A binder for this site on the flagellar transcriptional regulator FtcR, from Hyphomicrobiales, must accommodate an acidic loop, hydrophobic side chains on helices and a strand, and several arginines, all close together. The starting binder is a 118-residue nanobody (VHH). All structures here are modeled, so every effect on binding is a prediction, not a measurement.

Target sequence: REGSEPEIDGEPLPLPRRERRILEYLASNRGRRVTKTQVFNAIYGIFDEEVEENVVESHISKLRKKLREKLGHDPIDSKRFLGYRLVF

Starting nanobody: QVQLVETGGGLVQPGGSLKLSCAASGSSISKYSVGWYRQAPGKQRELVATMIGRIIFSSEDSVKGRFTISRDNAKNTVYLQMNSLKPEDTAVYYCNAKGMEYVPLEYWGQGTQVTVSS

The two are predicted to dock like this:
């Protein structure tokens, strides 16, 4: 983890650690689409053996809600089977 | 084609402040993610701060509370306010703009030298 807390309009965006890591991963891919598996592997290590990949969907759902509340729109674009990206 | 020109670098004493400017031409910066990177001698270029839409990301190791990115779309300019400067901030600072399409075009300025010397 190498980033400070993200900000929107000069205000901190407090996020649970997993949601922050997901947002940072999407940002580091600069709008390119990444799969659920890629997100899972970026956030969870080999010692998180009891965590199913589908938890990524729950984290992203919560992240979208928080971003929508702050931005007025959902900046995470999804395509079924192809994954997620940040959009403006 | 976007051209980016950085200004505002120079020699400053520790604890001082500088504000870097990056003037863009050729297209509106509102269409791009924008950012500042830096490269110290013998080191890889590293992220200082970037704006993707209205979301700002900054490197915690480099800028903890001291550097603020902003932009003025009407002036087509990106800024980096740098406060409480330290010798380890000495680097060439580069402005960056990157599109958000599936094969994004990416543009870099020539860089501006910032030197913090006691």
């Amino acid at each position: 983890r190498e980033g400070s807390e993200p900000e929107i309009d000069g205000e901190p965006l407090p996020l649970p650690r997993r949601e922050r890591r997901i947002l940072e991963y999407l940002a580091s891919n600069r709008g390119r689409r990444v799969t659920k598996t890629q997100v899972f592997n970026a956030i969870y290590g080999i010692f998180d053996e009891e965590v199913e990949e589908n938890v990524v969907e729950s984290h992203i759902s919560k992240l979208r809600k928080k971003l929508r509340e702050k931005l007025g729109h959902d900046p995470i674009d999804s395509k079924r089977f192809l994954g997620y990206r940040l959009v403006f | 084609q976007v051209q980016l020109v950085e200004t505002g670098g120079g020699l400053v004493q520790p604890g001082g402040s500088l504000k870097l400017s990056c003037a863009a031409s050729g297209s509106s910066i509102s269409k791009y993610s924008v950012g500042w990177y830096r490269q110290a001698p013998g080191k890889q270029r590293e992220l200082v701060a970037t704006m993707i839409g209205r979301i700002i990301f900054s490197s915690e190791d480099s800028v903890k509370g001291r550097f603020t990115i902003s932009r003025d779309n009407a002036k087509n300019t990106v800024y980096l306010q740098m406060n409480s400067l330290k010798p380890e901030d000495t680097a060439v600072y580069y402005c960056n703009a990157k599109g958000m399409e599936y094969v994004p075009l990416e543009y870099w300025g020539q860089g501006t030298q910032v030197t913090v010397s006691s």

Numbering is sequential along each chain and follows no antibody scheme. Each trial introduces mutations into the template, meaning the best binder so far. Initially, the binder's CDR2 pairs backbone to backbone with the target's acidic loop and rests against its hydrophobic residues, while CDR3 lies by target Arg30.

Trial 1 combines Ser33Glu, Ile56Thr and Met100Asn. Ser33 grazes target Phe88, Ile56 pairs with the backbone of target Glu7, and Met100 packs against target Arg30, Leu86 and Phe88. The prediction flags an affinity loss. Thr56 keeps the pairing, but Glu33 and Asn100 only brush the target. Losing methionine's hydrophobic cover is a plausible cause.

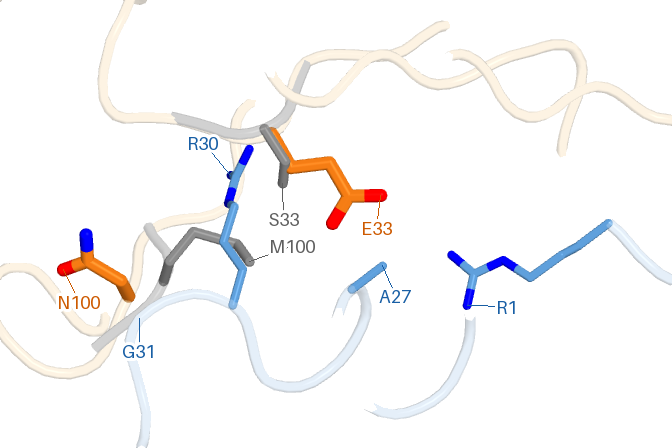
Met100Asn and Ser33Glu near target Ala27, Arg30 and Gly31, with the old binder laid onto the new pose; in close-ups, old side chains are gray, new ones orange and target residues blue. These views use one predicted model apiece and draw its polar contacts as dashes; only those that persist from model to model count as bonds in the text.

Trial 2 makes Ser33Asp, Gly53Ala and Lys98Arg. Ser33 and Gly53 skim target Phe88, while Lys98 lies against the like-charged target Arg30. The variant is predicted to bind about as well as the template, which is retained. Asp33 forms a salt bridge with target Arg30, Ala53 packs against target Phe88, and Arg98 hydrogen-bonds to the backbone of target Ser28. Lost packing between Ile55 and target Leu71 may offset these additions.

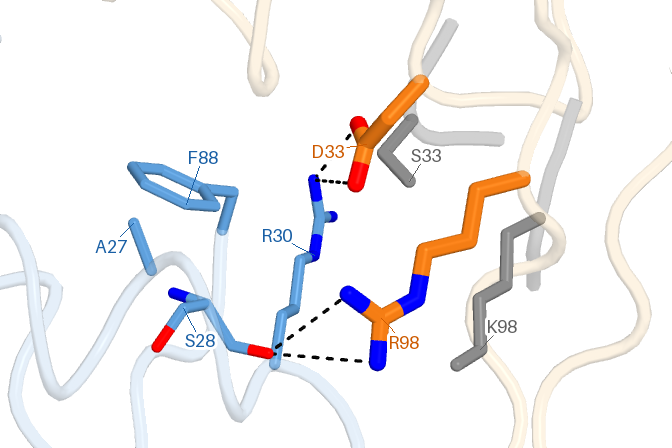
Lys98Arg and Ser33Asp with target Ala27, Ser28, Arg30 and Phe88.

Trial 3 pairs Arg54Ile with Phe57Asn. Arg54 forms a salt bridge with target Asp9 and both packs against and hydrogen-bonds to target Leu71; Phe57 covers target Pro6, Leu23 and Ala27. These mutations sharply lower predicted affinity, and no reliable pose emerges. Isoleucine cannot make arginine's polar bonds, and asparagine poorly suits a hydrophobic patch, so either could be responsible.

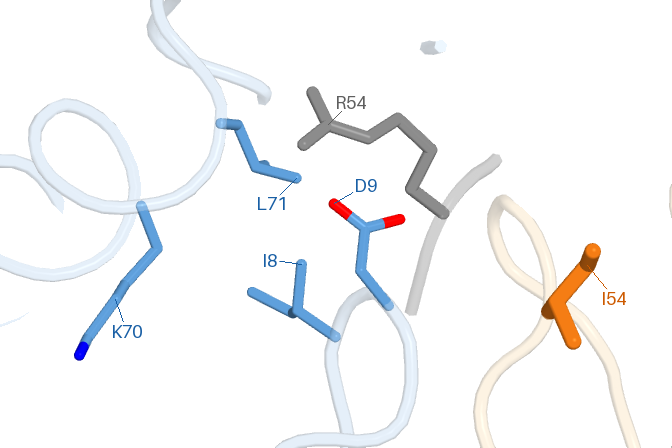
Arg54Ile, laid onto the template's pose, with target Ile8, Asp9, Lys70 and Leu71.

Trial 4 introduces Ile52Gly, Ile55Leu and Ile56Arg. Ile52 contacts target Ala27, Leu86 and Phe88, Ile55 contacts target Ile8 and Leu71, and Ile56 pairs with target Glu7. Carrying these mutations, the binder forms a weaker predicted interaction. The pose shifts, Leu55 moves to target Ile8, Leu23 and Phe88, and Arg56 gains a salt bridge with target Glu7. Gly52 hydrogen-bonds to target Arg30 but has no side chain, and the lost packing may outweigh the new bonds.

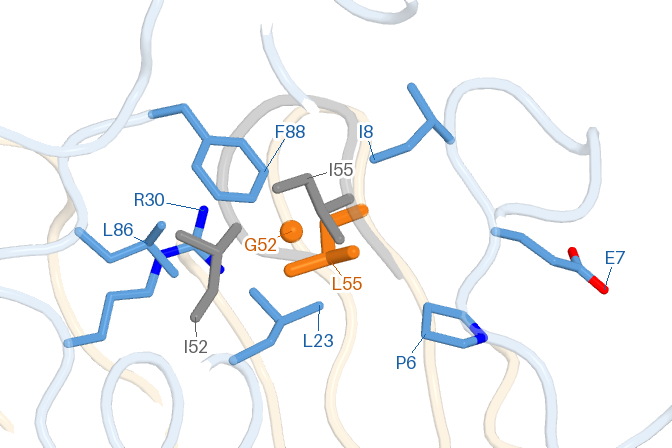
Ile55Leu and Ile52Gly with target Ile8, Leu23, Arg30, Leu86 and Phe88.

Trial 5 joins Ser33Asp, at a light contact with target Phe88, to Ile56Asp, at the backbone pairing with target Glu7. A large affinity loss is predicted, with no dependable pose. Because Asp33 was tolerated in trial 2, suspicion falls on Asp56, which would place negative charge beside the acidic loop.

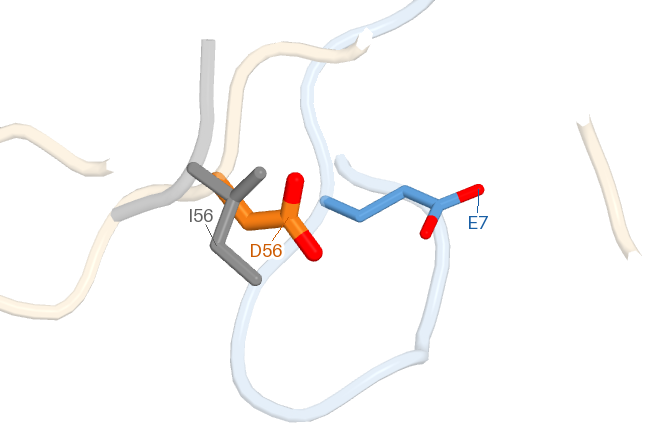
Ile56Asp with target Glu7.

Trial 6 makes Ser58Phe and Ser59Phe. Ser58 hydrogen-bonds through its backbone to target Ser4, and Ser59 skims target Glu2, Gly3 and Ser4. The variant is a better predicted binder and becomes the template. Phe58 only brushes the loop, but Phe59 packs against target Ala27 and Ser28, while Ser33 and framework Tyr37 gain hydrogen bonds to target Arg30. An aromatic ring on the helix probably seats the binder more firmly, though neither mutation is tested alone.

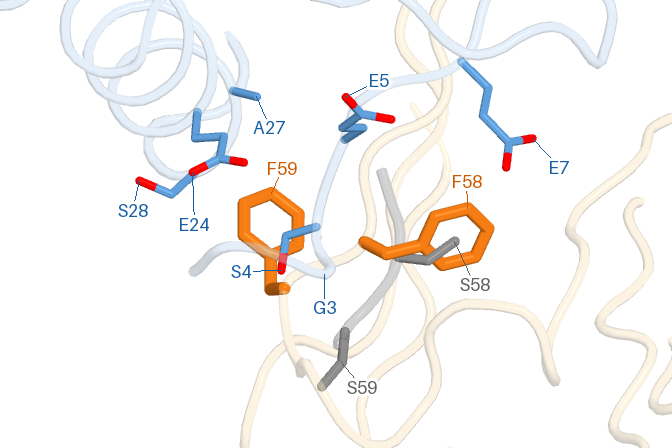
Ser59Phe and Ser58Phe with target Ser4, Glu7, Glu24, Ala27 and Ser28.

Trial 7 combines Ile56Met, at the pairing with target Glu7, and Val103Pro, at a CDR3 position without steady target contact. Together they greatly reduce predicted affinity, leaving the pose uncertain. The contacts offer no explanation, although proline could distort CDR3.

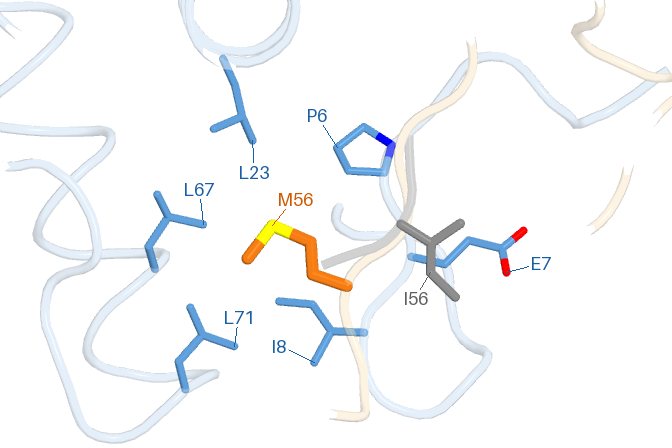
Ile56Met with target Pro6, Glu7, Ile8, Leu23, Leu67 and Leu71.

Trial 8 introduces Gly35Leu and Phe59Tyr. Gly35 grazes target Arg30, and Phe59 rests on target Ala27 and Ser28. With both mutations, the modeled interaction is far weaker than the template's. The binder shifts, Tyr59 bonds through its backbone to target Ser4, Leu35 finds no steady partner, and Ser33, Tyr37 and Thr50 lose their hydrogen bonds to target Arg30. Leucine may crowd that arginine, or tyrosine's hydroxyl may fit poorly against the helix.

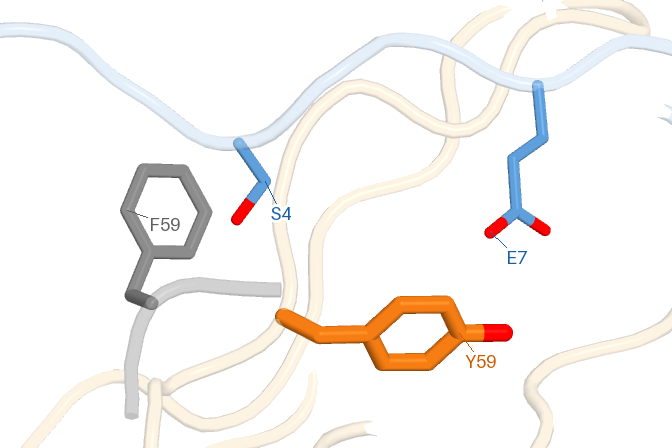
Phe59Tyr with target Ser4 and Glu7, the old binder laid onto the new pose.

Trial 9 pairs Ile52Thr with Ile56Met. Ile52 packs against target Ala27, Leu86 and Phe88, and Ile56 pairs with target Glu7. The prediction flags an affinity gain, and both mutations enter the template. Thr52, β-branched like isoleucine, keeps target Leu86 and Phe88. Met56 adds packing against target Glu7, and Arg54 gains backbone pairing with target Asp9. Closer engagement of the loop may explain the gain, and methionine's acceptability here implicates Pro103 in trial 7.

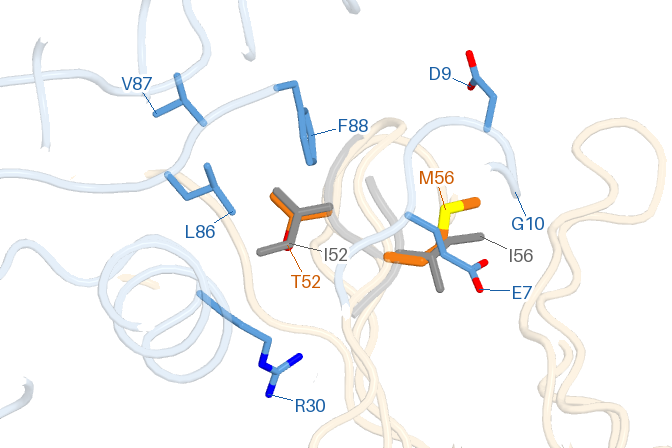
Ile52Thr and Ile56Met with target Glu7, Asp9, Leu86 and Phe88.

Trial 10 makes Ile55Gln and Phe58Leu. Ile55 now sits against target Leu71 and Pro75, and Phe58 against target Glu7. The variant is predicted to be a much poorer binder and has no trustworthy pose. A polar amide among hydrophobic residues could be costly, as could losing the ring beside the loop.

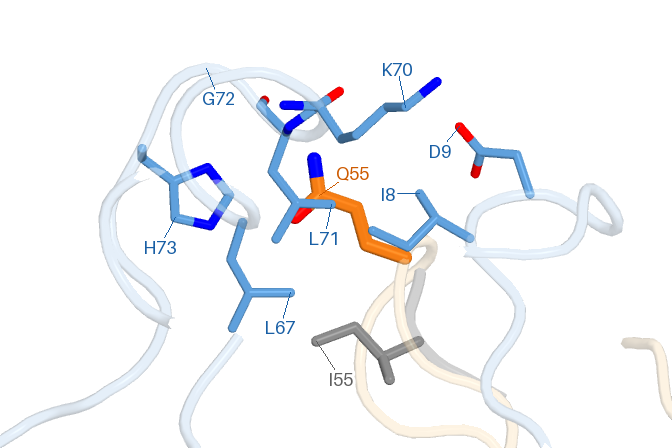
Ile55Gln, laid onto the template's pose, with target Ile8, Leu67 and Leu71.

Trial 11 combines Arg54Thr, Ile55Val and Glu101Trp. Arg54 ties target Asp9 to Leu71, Ile55 contacts target Leu71 and Pro75, and Glu101 grazes target Arg85. The set lowers predicted affinity steeply, and the model settles on no pose. Threonine lacks arginine's reach and charge, a likely cause that echoes trial 3, though the other mutations may contribute.

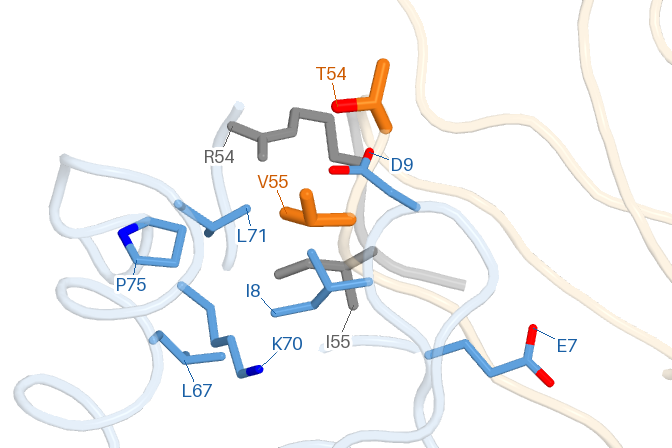
Arg54Thr and Ile55Val, laid onto the template's pose, with target Asp9, Leu71 and Pro75.

Trial 12 introduces Ser30Val and Val34Thr in CDR1, where the original residues skim target Phe88 and Arg30, respectively. Carrying them, the binder roughly matches the template in predicted affinity, and the template stands. Both contacts stay marginal, suggesting that these side chains contribute little.

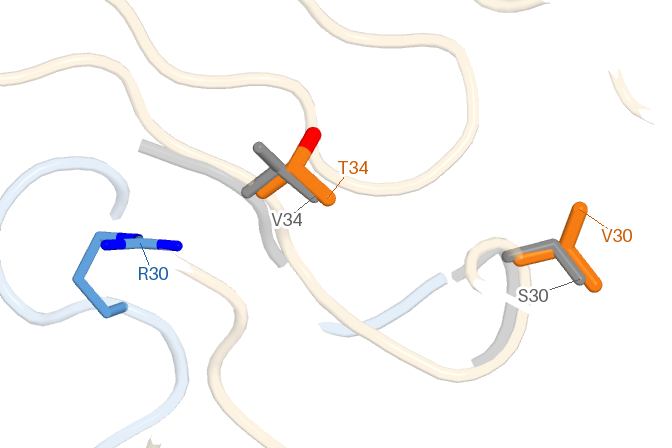
Ser30Val and Val34Thr with target Arg30.

Trial 13 pairs Thr52Met with Phe59Tyr. Thr52 packs against target Leu86 and Phe88, and Phe59 against target Glu24, Ala27 and Ser28. A severe affinity loss is predicted, without a credible pose. Methionine may be too long for this spot, but Tyr59, shared with trial 8, is also suspect.

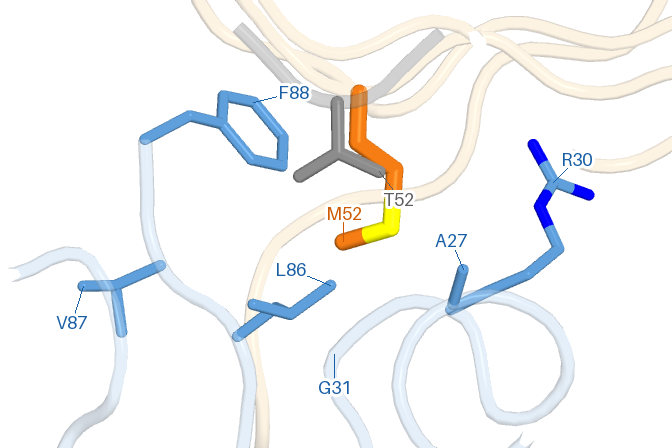
Thr52Met with target Ala27, Arg30, Leu86 and Phe88.

Trial 14 restores starting residues through Met56Ile, Phe58Ser and Phe59Ser. Met56 and Phe58 lie against target Glu7, and Phe59 against the helix at target Ala27. This variant is a worse predicted binder than the template. Ile56 keeps only backbone pairing, the serines merely brush the loop, and a shifted pose separates Tyr37 from target Arg30 and Thr52 from target Leu86. The larger side chains appear collectively to hold the binder in place.

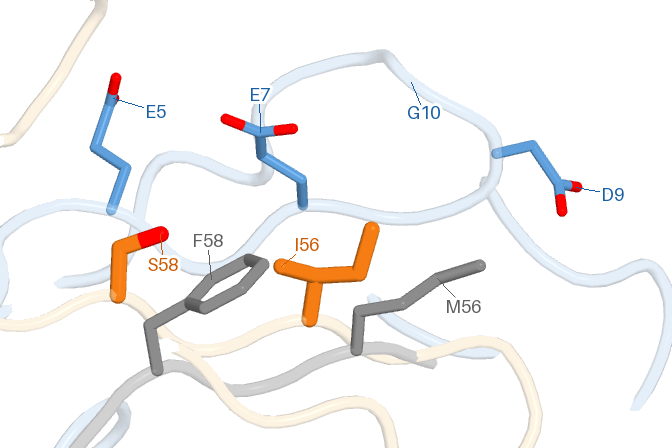
Met56Ile and Phe58Ser with target Glu5, Glu7, Asp9 and Gly10.

Trial 15 makes Ser33Glu and Phe59Asn. Ser33 packs against and hydrogen-bonds to target Arg30, while Phe59 covers target Glu24, Ala27 and Ser28. The pair lowers predicted affinity. Glu33 touches target Arg30 without forming a salt bridge, and Asn59 leaves the helix to graze target Ser4. The pose shifts with the same losses as in trial 14, pointing to the missing Phe59 ring as a common cause.

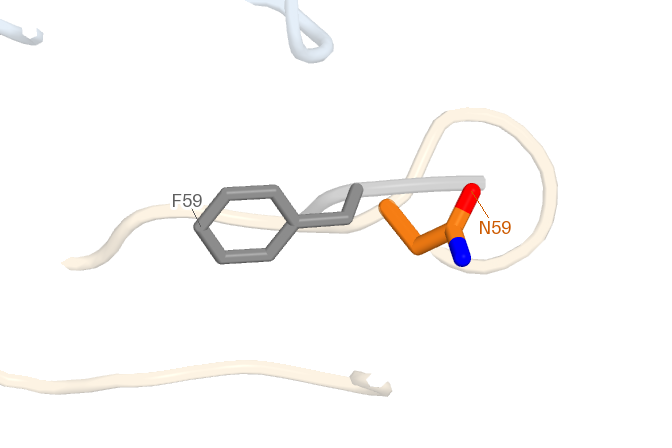
Phe59Asn, with the old binder laid onto the new pose and no target residue close enough to draw.

Trial 16 combines Ile55Leu, at the contact with target Leu71 and Pro75, and Phe59Tyr, at the contact with target Glu24, Ala27 and Ser28. With these mutations, the predicted interaction is much weaker and the pose unresolved. Every Tyr59 variant has fared very poorly, suggesting that its hydroxyl is unwelcome, although leucine's different branching may also matter.

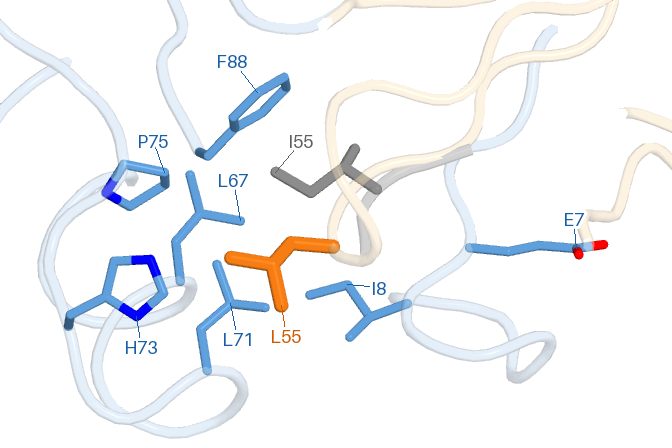
Ile55Leu, laid onto the template's pose, with target Ile8, Leu71, Pro75 and Phe88.

Trial 17 introduces Ser30Trp, Asn96Asp and Lys98Arg. Ser30 skims target Phe88, while Asn96 hydrogen-bonds to target Arg30 and Lys98 packs against it. The prediction flags an affinity gain, and this variant becomes the template. Trp30 remains peripheral, but Asp96 forms a salt bridge with target Arg30. Arg98 hydrogen-bonds to that residue's backbone, despite lying near the like charges of target Arg30 and Arg32. The salt bridge is a plausible source of the gain, though it is not isolated.

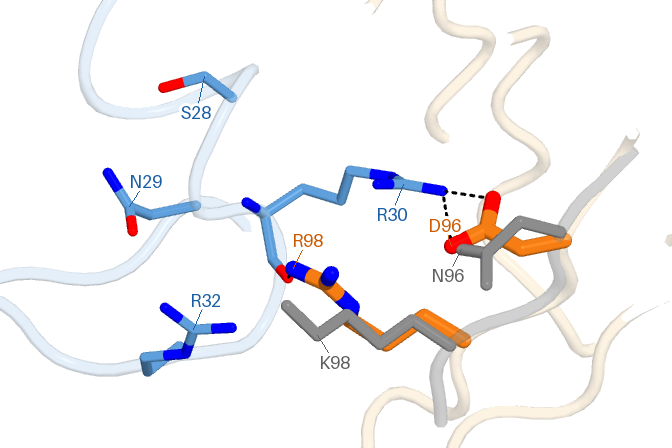
Lys98Arg and Asn96Asp with target Ser28, Asn29, Arg30 and Arg32.

Trial 18 makes Phe58Leu, Asp96Tyr and Pro104Glu. Phe58 packs against target Glu7, Asp96 pairs with the charge of target Arg30, and Pro104 rests on target Gly31. The variant is predicted to bind far worse, and no convincing pose is found. Tyrosine cannot keep the salt bridge, but Leu58, shared with trial 10, or the loss of proline's rigidity could also account for this.

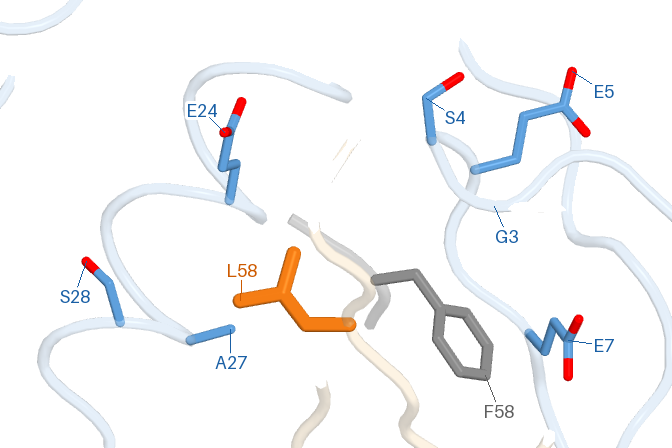
Phe58Leu, laid onto the template's pose, with target Ser4, Glu5 and Glu7.

The best design overall comes from trial 17 and carries Ser30Trp, Ile52Thr, Ile56Met, Ser58Phe, Ser59Phe, Asn96Asp and Lys98Arg. It is predicted to bind far better than the starting nanobody, and its interface is modeled with confidence.

Final nanobody: QVQLVETGGGLVQPGGSLKLSCAASGSSIWKYSVGWYRQAPGKQRELVATMTGRIMFFFEDSVKGRFTISRDNAKNTVYLQMNSLKPEDTAVYYCDARGMEYVPLEYWGQGTQVTVSS

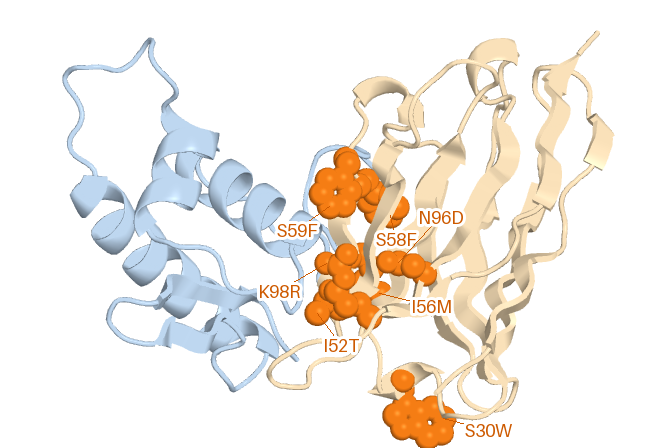
The final complex, with the target pale blue, the binder pale orange and side chains that differ from the start as orange spheres.

For this target, the predictions favor a CDR2 that pairs with the acidic loop's backbone while covering the neighboring hydrophobic surface. Binder position 54 suits arginine, which reaches target Asp9 and the backbone of target Lys70 and Leu71. Isoleucine at 55 meets target Leu71 and Pro75, and methionine at 56 and phenylalanine at 58 lie along target Glu7. Phenylalanines at 57 and 59 cover the helix around target Ala27, while a β-branched residue at 52 and methionine at 100 cover the surface around target Phe88. Target Arg30 is best surrounded by polar partners, namely binder Ser33, Tyr37 and Asp96, with Arg98 at its backbone.

The predictions disfavor replacing binder Arg54 or Ile55, placing an acid at 56, leucine at 58 or bulk at 35, and exchanging Phe59 for tyrosine or a small polar residue. These preferences are inferred from combined mutations, but they suggest that an added salt bridge helps only when the surrounding packing is preserved.